# Fitting an antibody to the helical face of an Hpt domain

How can a binder cover exposed hydrocarbon when carboxylates lie right beside it? Burying a leucine is usually favorable, but stripping water from an aspartate or glutamate is costly unless a polar partner takes its place. This site on the Hpt domain-containing protein of Litoreibacter albidus presents both kinds of side chain to an antibody Fv. Every structure and reported effect here is computed rather than measured.

Target sequence: MTQTSAVQIGLERIKLRFLSQLDDKLDLLELQLDQLLIPQKRANAMRAIQAEAHKISGTAPVIGLPELGSVAATVDTAIAGLSASAMTESVTRRLQAQVELLLETGALAVQGMSPDQ

Starting design: VH: EVQLQESGPSLVKPSQTLSLTCSVTGVSITDYVWNWIRKFPGNKFEYMGYIDYDGFAQYNPSLKSRISFTRDTSKNQFYLKLNSVTTEDTATYYCAIMFKGIWGAGTTVTVSS VL: DVVMTQSPVSLPVSLGDQASISCRSSQSLQLGGGINNLHWFLQKPGQSPKLLIYKASNRFSGVPDRFSGSGSGTDFTFKISRVEAEDLGVYFCFQNKGRLFTFGGGTKLEIK

Structure prediction before any mutation:
Amino acid sequence: MTQTSAVQIGLERIKLRFLSQLDDKLDLLELQLDQLLIPQKRANAMRAIQAEAHKISGTAPVIGLPELGSVAATVDTAIAGLSASAMTESVTRRLQAQVELLLETGALAVQGMSPDQ
Amino acid sequence: EVQLQESGPSLVKPSQTLSLTCSVTGVSITDYVWNWIRKFPGNKFEYMGYIDYDGFAQYNPSLKSRISFTRDTSKNQFYLKLNSVTTEDTATYYCAIMFKGIWGAGTTVTVSS
Amino acid sequence: DVVMTQSPVSLPVSLGDQASISCRSSQSLQLGGGINNLHWFLQKPGQSPKLLIYKASNRFSGVPDRFSGSGSGTDFTFKISRVEAEDLGVYFCFQNKGRLFTFGGGTKLEIK
Repeated sequence: MTQTSAVQIGLERIKLRFLSQLDDKLDLLELQLDQLLIPQKRANAMRAIQAEAHKISGTAPVIGLPELGSVAATVDTAIAGLSASAMTESVTRRLQAQVELLLETGALAVQGMSPDQ
Repeated sequence: EVQLQESGPSLVKPSQTLSLTCSVTGVSITDYVWNWIRKFPGNKFEYMGYIDYDGFAQYNPSLKSRISFTRDTSKNQFYLKLNSVTTEDTATYYCAIMFKGIWGAGTTVTVSS
Repeated sequence: DVVMTQSPVSLPVSLGDQASISCRSSQSLQLGGGINNLHWFLQKPGQSPKLLIYKASNRFSGVPDRFSGSGSGTDFTFKISRVEAEDLGVYFCFQNKGRLFTFGGGTKLEIK
């Protein structure tokens, strides 16, 4: 048949694998979000969140999830500019809100929500 | 056209396990996340959870001790088991793709002695 | 759990009337970027649920423009500009925060 069909099947397979892994990553992000509130665990939580956000930001746009990619990139960039030892309550709550947006955007993606379908 | 059809017993005795099947045509069940929802008498819906396209499940915490989802990709079916049922589990059970607007017709299950 | 409260429980109308249904949530459903994670469906008698509105204000494919949704945060409204006979049934709001869906108690739209 056509090479376009083979390429489309390959991209769809990559997207489905990503979405399966994303569902697992949401569980990890929820755990790490809770640990941001604990000062002695905050540095590890920030690194773990940033690692996941970085991976999502690199992959999601390519497979047709640009909003998810953008939200993830925002989290990645926000953490890159922060130090866990200098986190105030207001900075922590702001990061928390950004991670919550990533979680909820990811949950919609897992459920297959698309306005244009 | 994607179609969903729930099937299973219409009557189950208390303390038994309710087993339901959702049969899917028009797409592979590996292409979407598949949801179970039930509607109690009186128009009260309760979300039960979903099974993802790799076969991993997420459950409503209120049901987590009693519920499991599995699937058979070769039959293009996914399954609900609800253990230790009581009369409070009497409901119409639906399978659905929530944001495609595609629900099965529902199957009514009565739990009675 | 996010509790969803719908009003009214029953909404008698005449054909051609405007209908308005309220949905309130116990927690904010607003995400960043102004997105509200609140949705509406209709269940007609003897039929399966039909999605109407998603993300508070977006009509699902094939839904007539007489249906609309609005609101943000914790307070949302669904409207039908001119009720037709095929619109009768029970309307529900629902949300999916934390991958757990919860539903309003429903509003029955019926002819006076």

Binder residues carry H: for the heavy chain or L: for the light chain, while target residues have no prefix. Numbering is sequential along each chain. Each variant is made from, and compared with, the working design, meaning the best so far.

## The contacts around V110 and Q111

Q: Does the H:F99Y variant bind the target more tightly than the starting design?

A: No, predicted binding is far weaker. H:F99, in CDR-H3, rests against Q111 and M113. Tyrosine adds only a hydroxyl, which may be hard to accommodate there, but the variant cannot be placed reliably on the target, so the cause is uncertain.

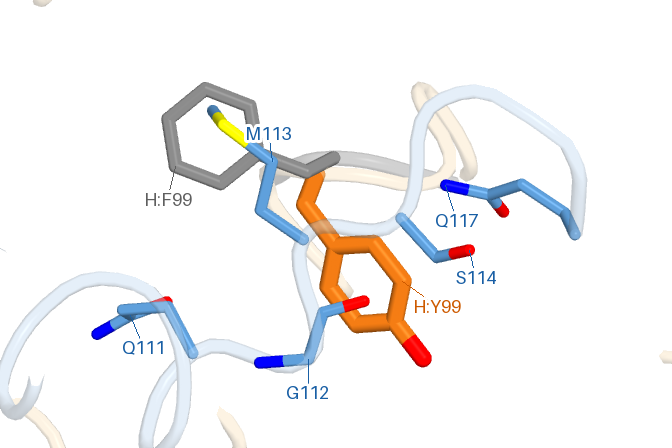
H:F99Y is overlaid on the earlier pose, with the old side chain gray, the new one orange and target residues including Q111 and M113 blue. Only one of the repeated predictions is pictured each time, with dashes for its possible hydrogen bonds; only those that persist from model to model count as bonds in the text.

Q: What would you expect H:V33D/L:N96H to do to binding strength?

A: Probably weaken it greatly. H:V33 in CDR-H1 lies against V110, while L:N96 in CDR-L3 only grazes E104 and L108. No dependable complex emerges for the variant. A carboxylate beside valine is a plausible liability, but neither edit is tested alone.

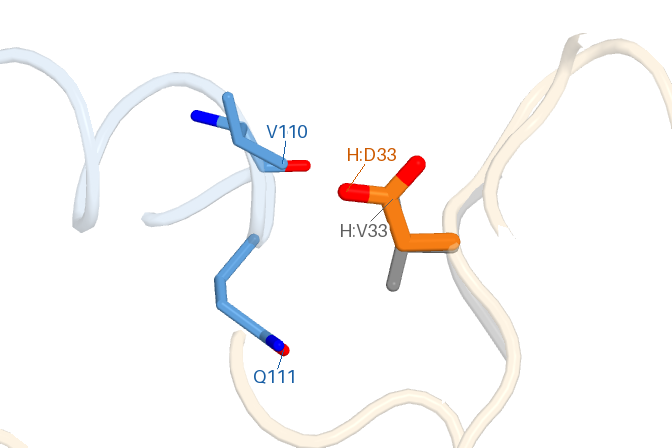
H:V33D is overlaid on the earlier pose beside V110 and Q111.

## The light-chain loops

Q: Is binding preserved, improved or reduced following L:G32L?

A: Sharply reduced, in the prediction. L:G32 in CDR-L1 makes only marginal contact with L101. Leucine adds bulk and restricts the backbone, but the variant's placement is uncertain, and the contacts do not explain the loss.

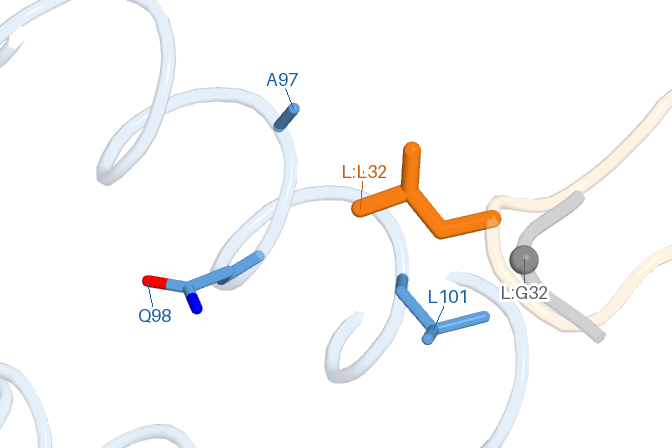
L:G32L is overlaid on the earlier pose near A97, Q98 and L101.

Q: Does L:R99L give tighter binding than the working design?

A: No, modelled binding is much weaker. L:R99 in CDR-L3 forms salt bridges with D23, D27 and E30, hydrogen-bonds to the D23 backbone, and lies along L26 and A107. Leucine offers hydrocarbon but cannot pair with the acids, which probably explains why no convincing pose is found. The starting design stays in place.

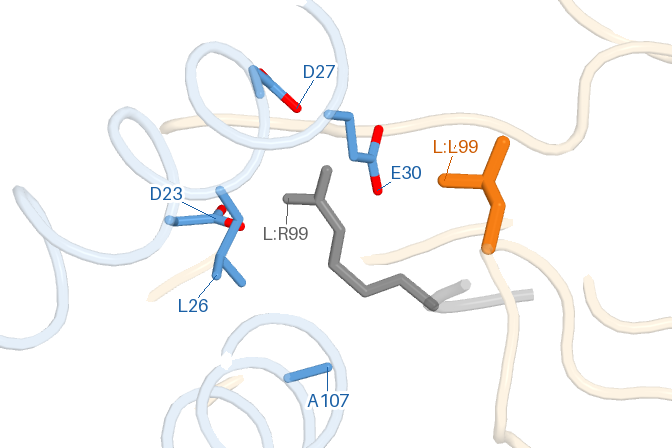
L:R99L is overlaid on the earlier pose among D23, L26, D27, E30 and A107.

## CDR-H2 near S20, and CDR-L1

Q: What, if anything, should H:D54E do to binding?

A: It is predicted to strengthen it greatly. H:D54 in CDR-H2 touches S20 and hydrogen-bonds to it. The longer glutamate still touches S20, but H:D52 now contacts that serine and supplies the hydrogen bond, while H:Y53 leaves it. H:Q58 gives up its hydrogen bond to D27 and replaces H:Y50 in packing against D23. The benefit may come from this wider rearrangement of the loop. H:D54E joins the working design.

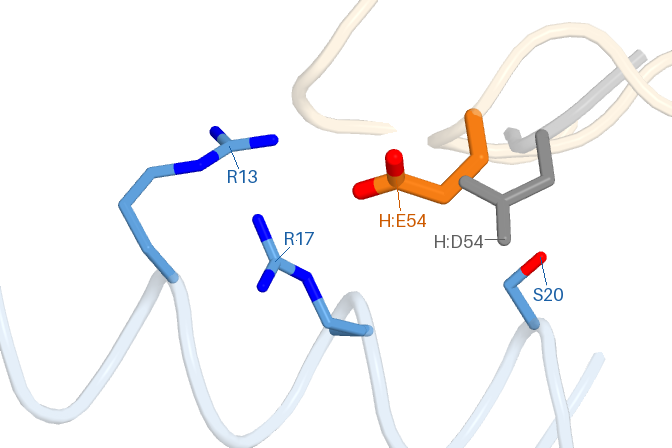
H:D54E is shown with R13, R17 and S20.

Q: Does H:E54Q preserve, improve or reduce binding?

A: It reduces computed binding severely. H:E54 sits against S20, whereas the glutamine variant has no trustworthy placement. The two side chains are similar in size, so the negative charge seems to matter. Attraction to nearby R13 and R17 is possible, although no salt bridge from H:E54 is seen. Glutamate stays.

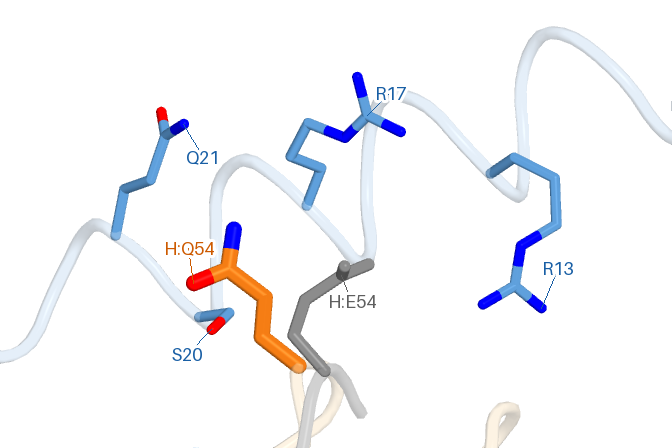
H:E54Q is overlaid on the earlier pose near R13, R17, S20 and Q21.

Q: Does the H:F56K/L:G32L variant hold the target more tightly?

A: Yes, it is predicted to bind more tightly. H:F56 in CDR-H2 hardly reaches S20, whereas lysine hydrogen-bonds to the S20 backbone and forms a salt bridge with D24. L:L32 exchanges glycine's faint contact with L101 for packing against A97 and Q98. E100 also gains a contact with L:L31 and a salt bridge with L:K97.

L:G32L fares badly alone, so it is tempting to credit the lysine. However, that earlier variant lacks H:D54E, and H:F56K is never isolated. The gain belongs to the pair, and both edits are carried forward.

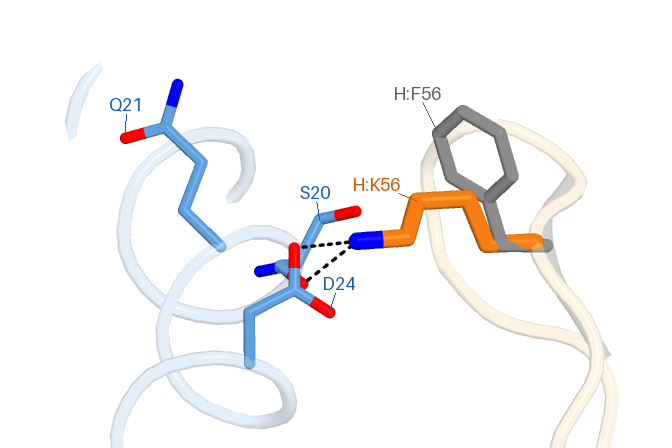
H:F56K is shown with S20, Q21 and D24.

## The aromatic side chains

Q: What effect on binding would you expect from L:F101I?

A: Probably a large weakening. The ring of L:F101 in CDR-L3 lies against Q111, which isoleucine scarcely reaches. The pose shifts, H:N35 loses its hydrogen bond to Q111, and both H:V33 and H:Y50 leave V110. The flat ring appears to brace this region in a way that a shorter, branched side chain cannot.

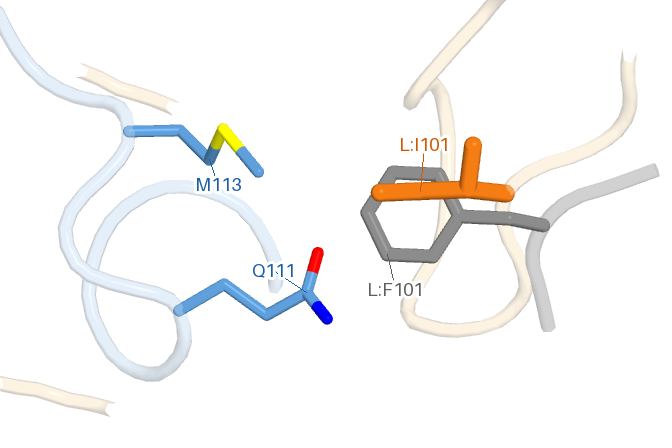
L:F101I is shown with Q111 and M113.

Q: Is binding preserved, improved or reduced after H:Y50V?

A: Greatly reduced, as modelled. H:Y50 in CDR-H2 spans two helices, hydrogen-bonding to D23 while leaning on V110. Valine has neither the reach nor the hydroxyl for this. It meets L101 and E104 in a different pose, which suggests that the tyrosine helps set the binder's orientation.

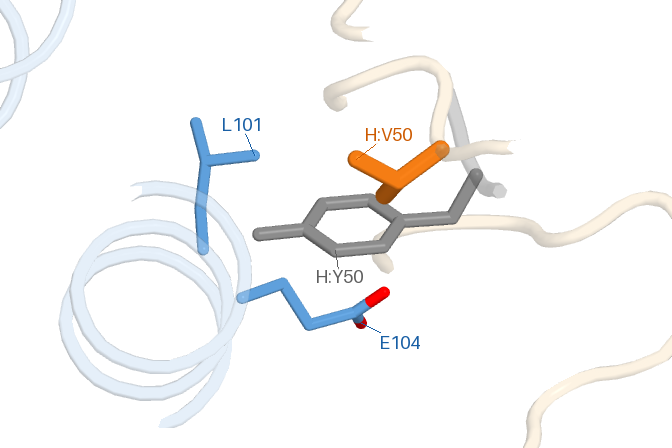
H:Y50V is shown near L101 and E104, with the old binder overlaid on the new pose.

Q: Does H:Y53F tighten binding relative to the working design?

A: No, expected binding is far weaker. In the working design, H:Y53 in CDR-H2 covers L16 and L19 and hydrogen-bonds to the V110 backbone. Phenylalanine retains only L16. Elsewhere, gains such as a hydrogen bond from H:Y47 to Q111 accompany lost light-chain packing at A97 and E100. The hydroxyl probably tethers the ring over the leucines.

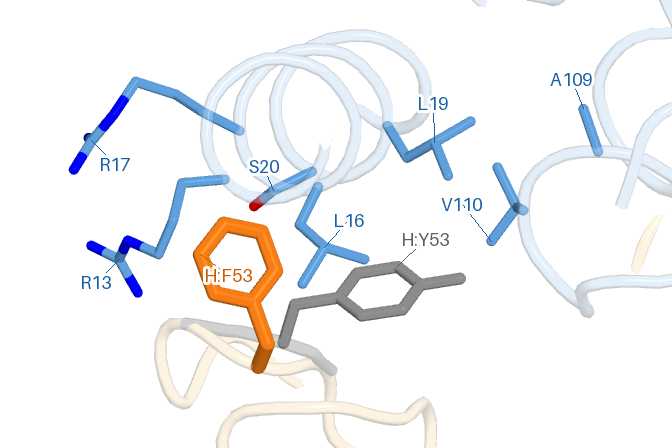
H:Y53F is shown with target residues including L16, L19 and V110.

Q: What is H:Y53E/L:L31F likely to do to binding?

A: Weaken it greatly, according to the prediction. H:Y53E puts a charge where a ring meets leucines, and L:L31F enlarges a CDR-L1 side chain already fitted against E100, L101 and E104. Either could be harmful, and the variant yields no reliable structure to help separate them.

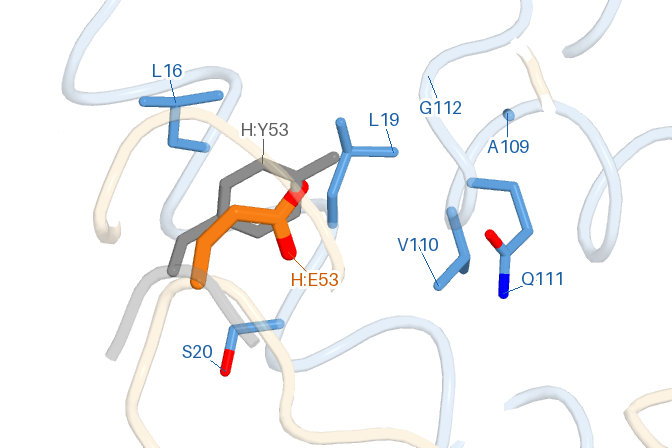
H:Y53E is overlaid on the earlier pose near L16, L19 and V110.

Q: Does H:Y53L leave binding preserved, improved or reduced?

A: Predicted binding is much reduced. Like phenylalanine, leucine keeps L16 but loses L19 and the hydrogen bond to V110. H:Y47 again bonds to Q111, but H:V33 leaves V110, and the salt bridges from H:D31 to R13 and L:K97 to E100 disappear. Hydrophobicity alone seems insufficient here.

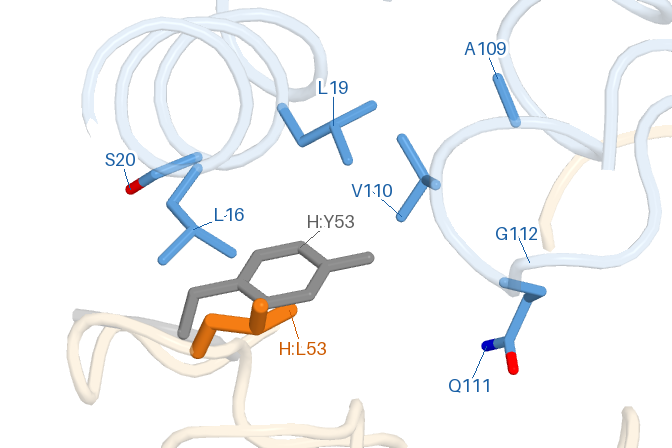
H:Y53L is shown with target residues including L16, L19 and V110.

Q: Does the H:F99P variant bind more tightly than the working design?

A: No, computed binding is weaker. H:F99 now contacts L108, Q111 and M113, whereas proline meets G112 and M113. Among other shifts, the hydrogen bond from H:N35 to Q111 is lost. Proline's short reach and constrained backbone may both contribute. None of these aromatic replacements is kept.

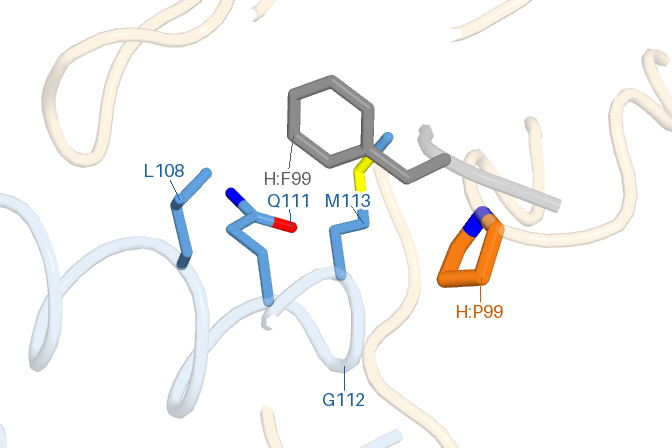
H:F99P is shown with L108, Q111, G112 and M113.

## The acids D23 and D27

Q: What would you expect H:Q58R to do to binding strength?

A: Probably strengthen it. H:Q58 in CDR-H2 simply rests against D23, while arginine forms salt bridges with both D23 and D27. Its long, positively charged side chain plausibly suits acids spaced a helical turn apart. The contact between H:V33 and V110 is lost, but the edit is kept.

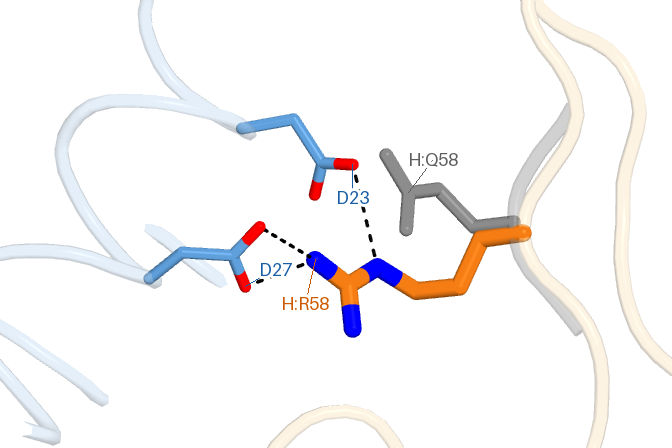
H:Q58R is shown with D23 and D27.

## The whole interface

The best design overall carries H:D54E/H:F56K/H:Q58R/L:G32L. Its interface is modelled with confidence, and it is predicted to bind far more tightly than the start.

Final design: VH: EVQLQESGPSLVKPSQTLSLTCSVTGVSITDYVWNWIRKFPGNKFEYMGYIDYEGKARYNPSLKSRISFTRDTSKNQFYLKLNSVTTEDTATYYCAIMFKGIWGAGTTVTVSS VL: DVVMTQSPVSLPVSLGDQASISCRSSQSLQLLGGINNLHWFLQKPGQSPKLLIYKASNRFSGVPDRFSGSGSGTDFTFKISRVEAEDLGVYFCFQNKGRLFTFGGGTKLEIK

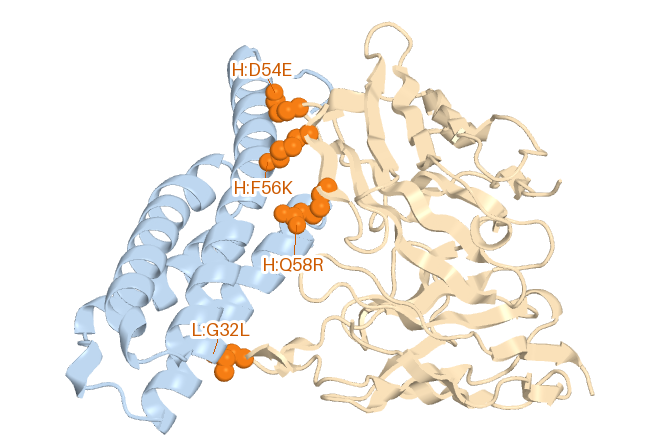
The final complex has the target in pale blue and the binder in pale orange, with side chains that differ from the start as orange spheres.

The predictions favor long, positive side chains facing the acidic helix: arginines at L:99 and H:58 for D23 and D27, with L:R99 also reaching E30. Lysine at H:56 pairs with D24, though its support comes only together with leucine at L:32. Near S20 the preference changes, and H:54 does better as glutamate than as aspartate or glutamine.

They also favor tyrosines at H:50 and H:53, which combine packing with a hydrogen bond, and phenylalanines at H:99 and L:101 around Q111, where H:N35 supplies a polar partner. The edits to avoid are those that neutralize L:R99 or H:E54, replace these rings with smaller aliphatic groups, remove the hydroxyl at H:53, or add one at H:99.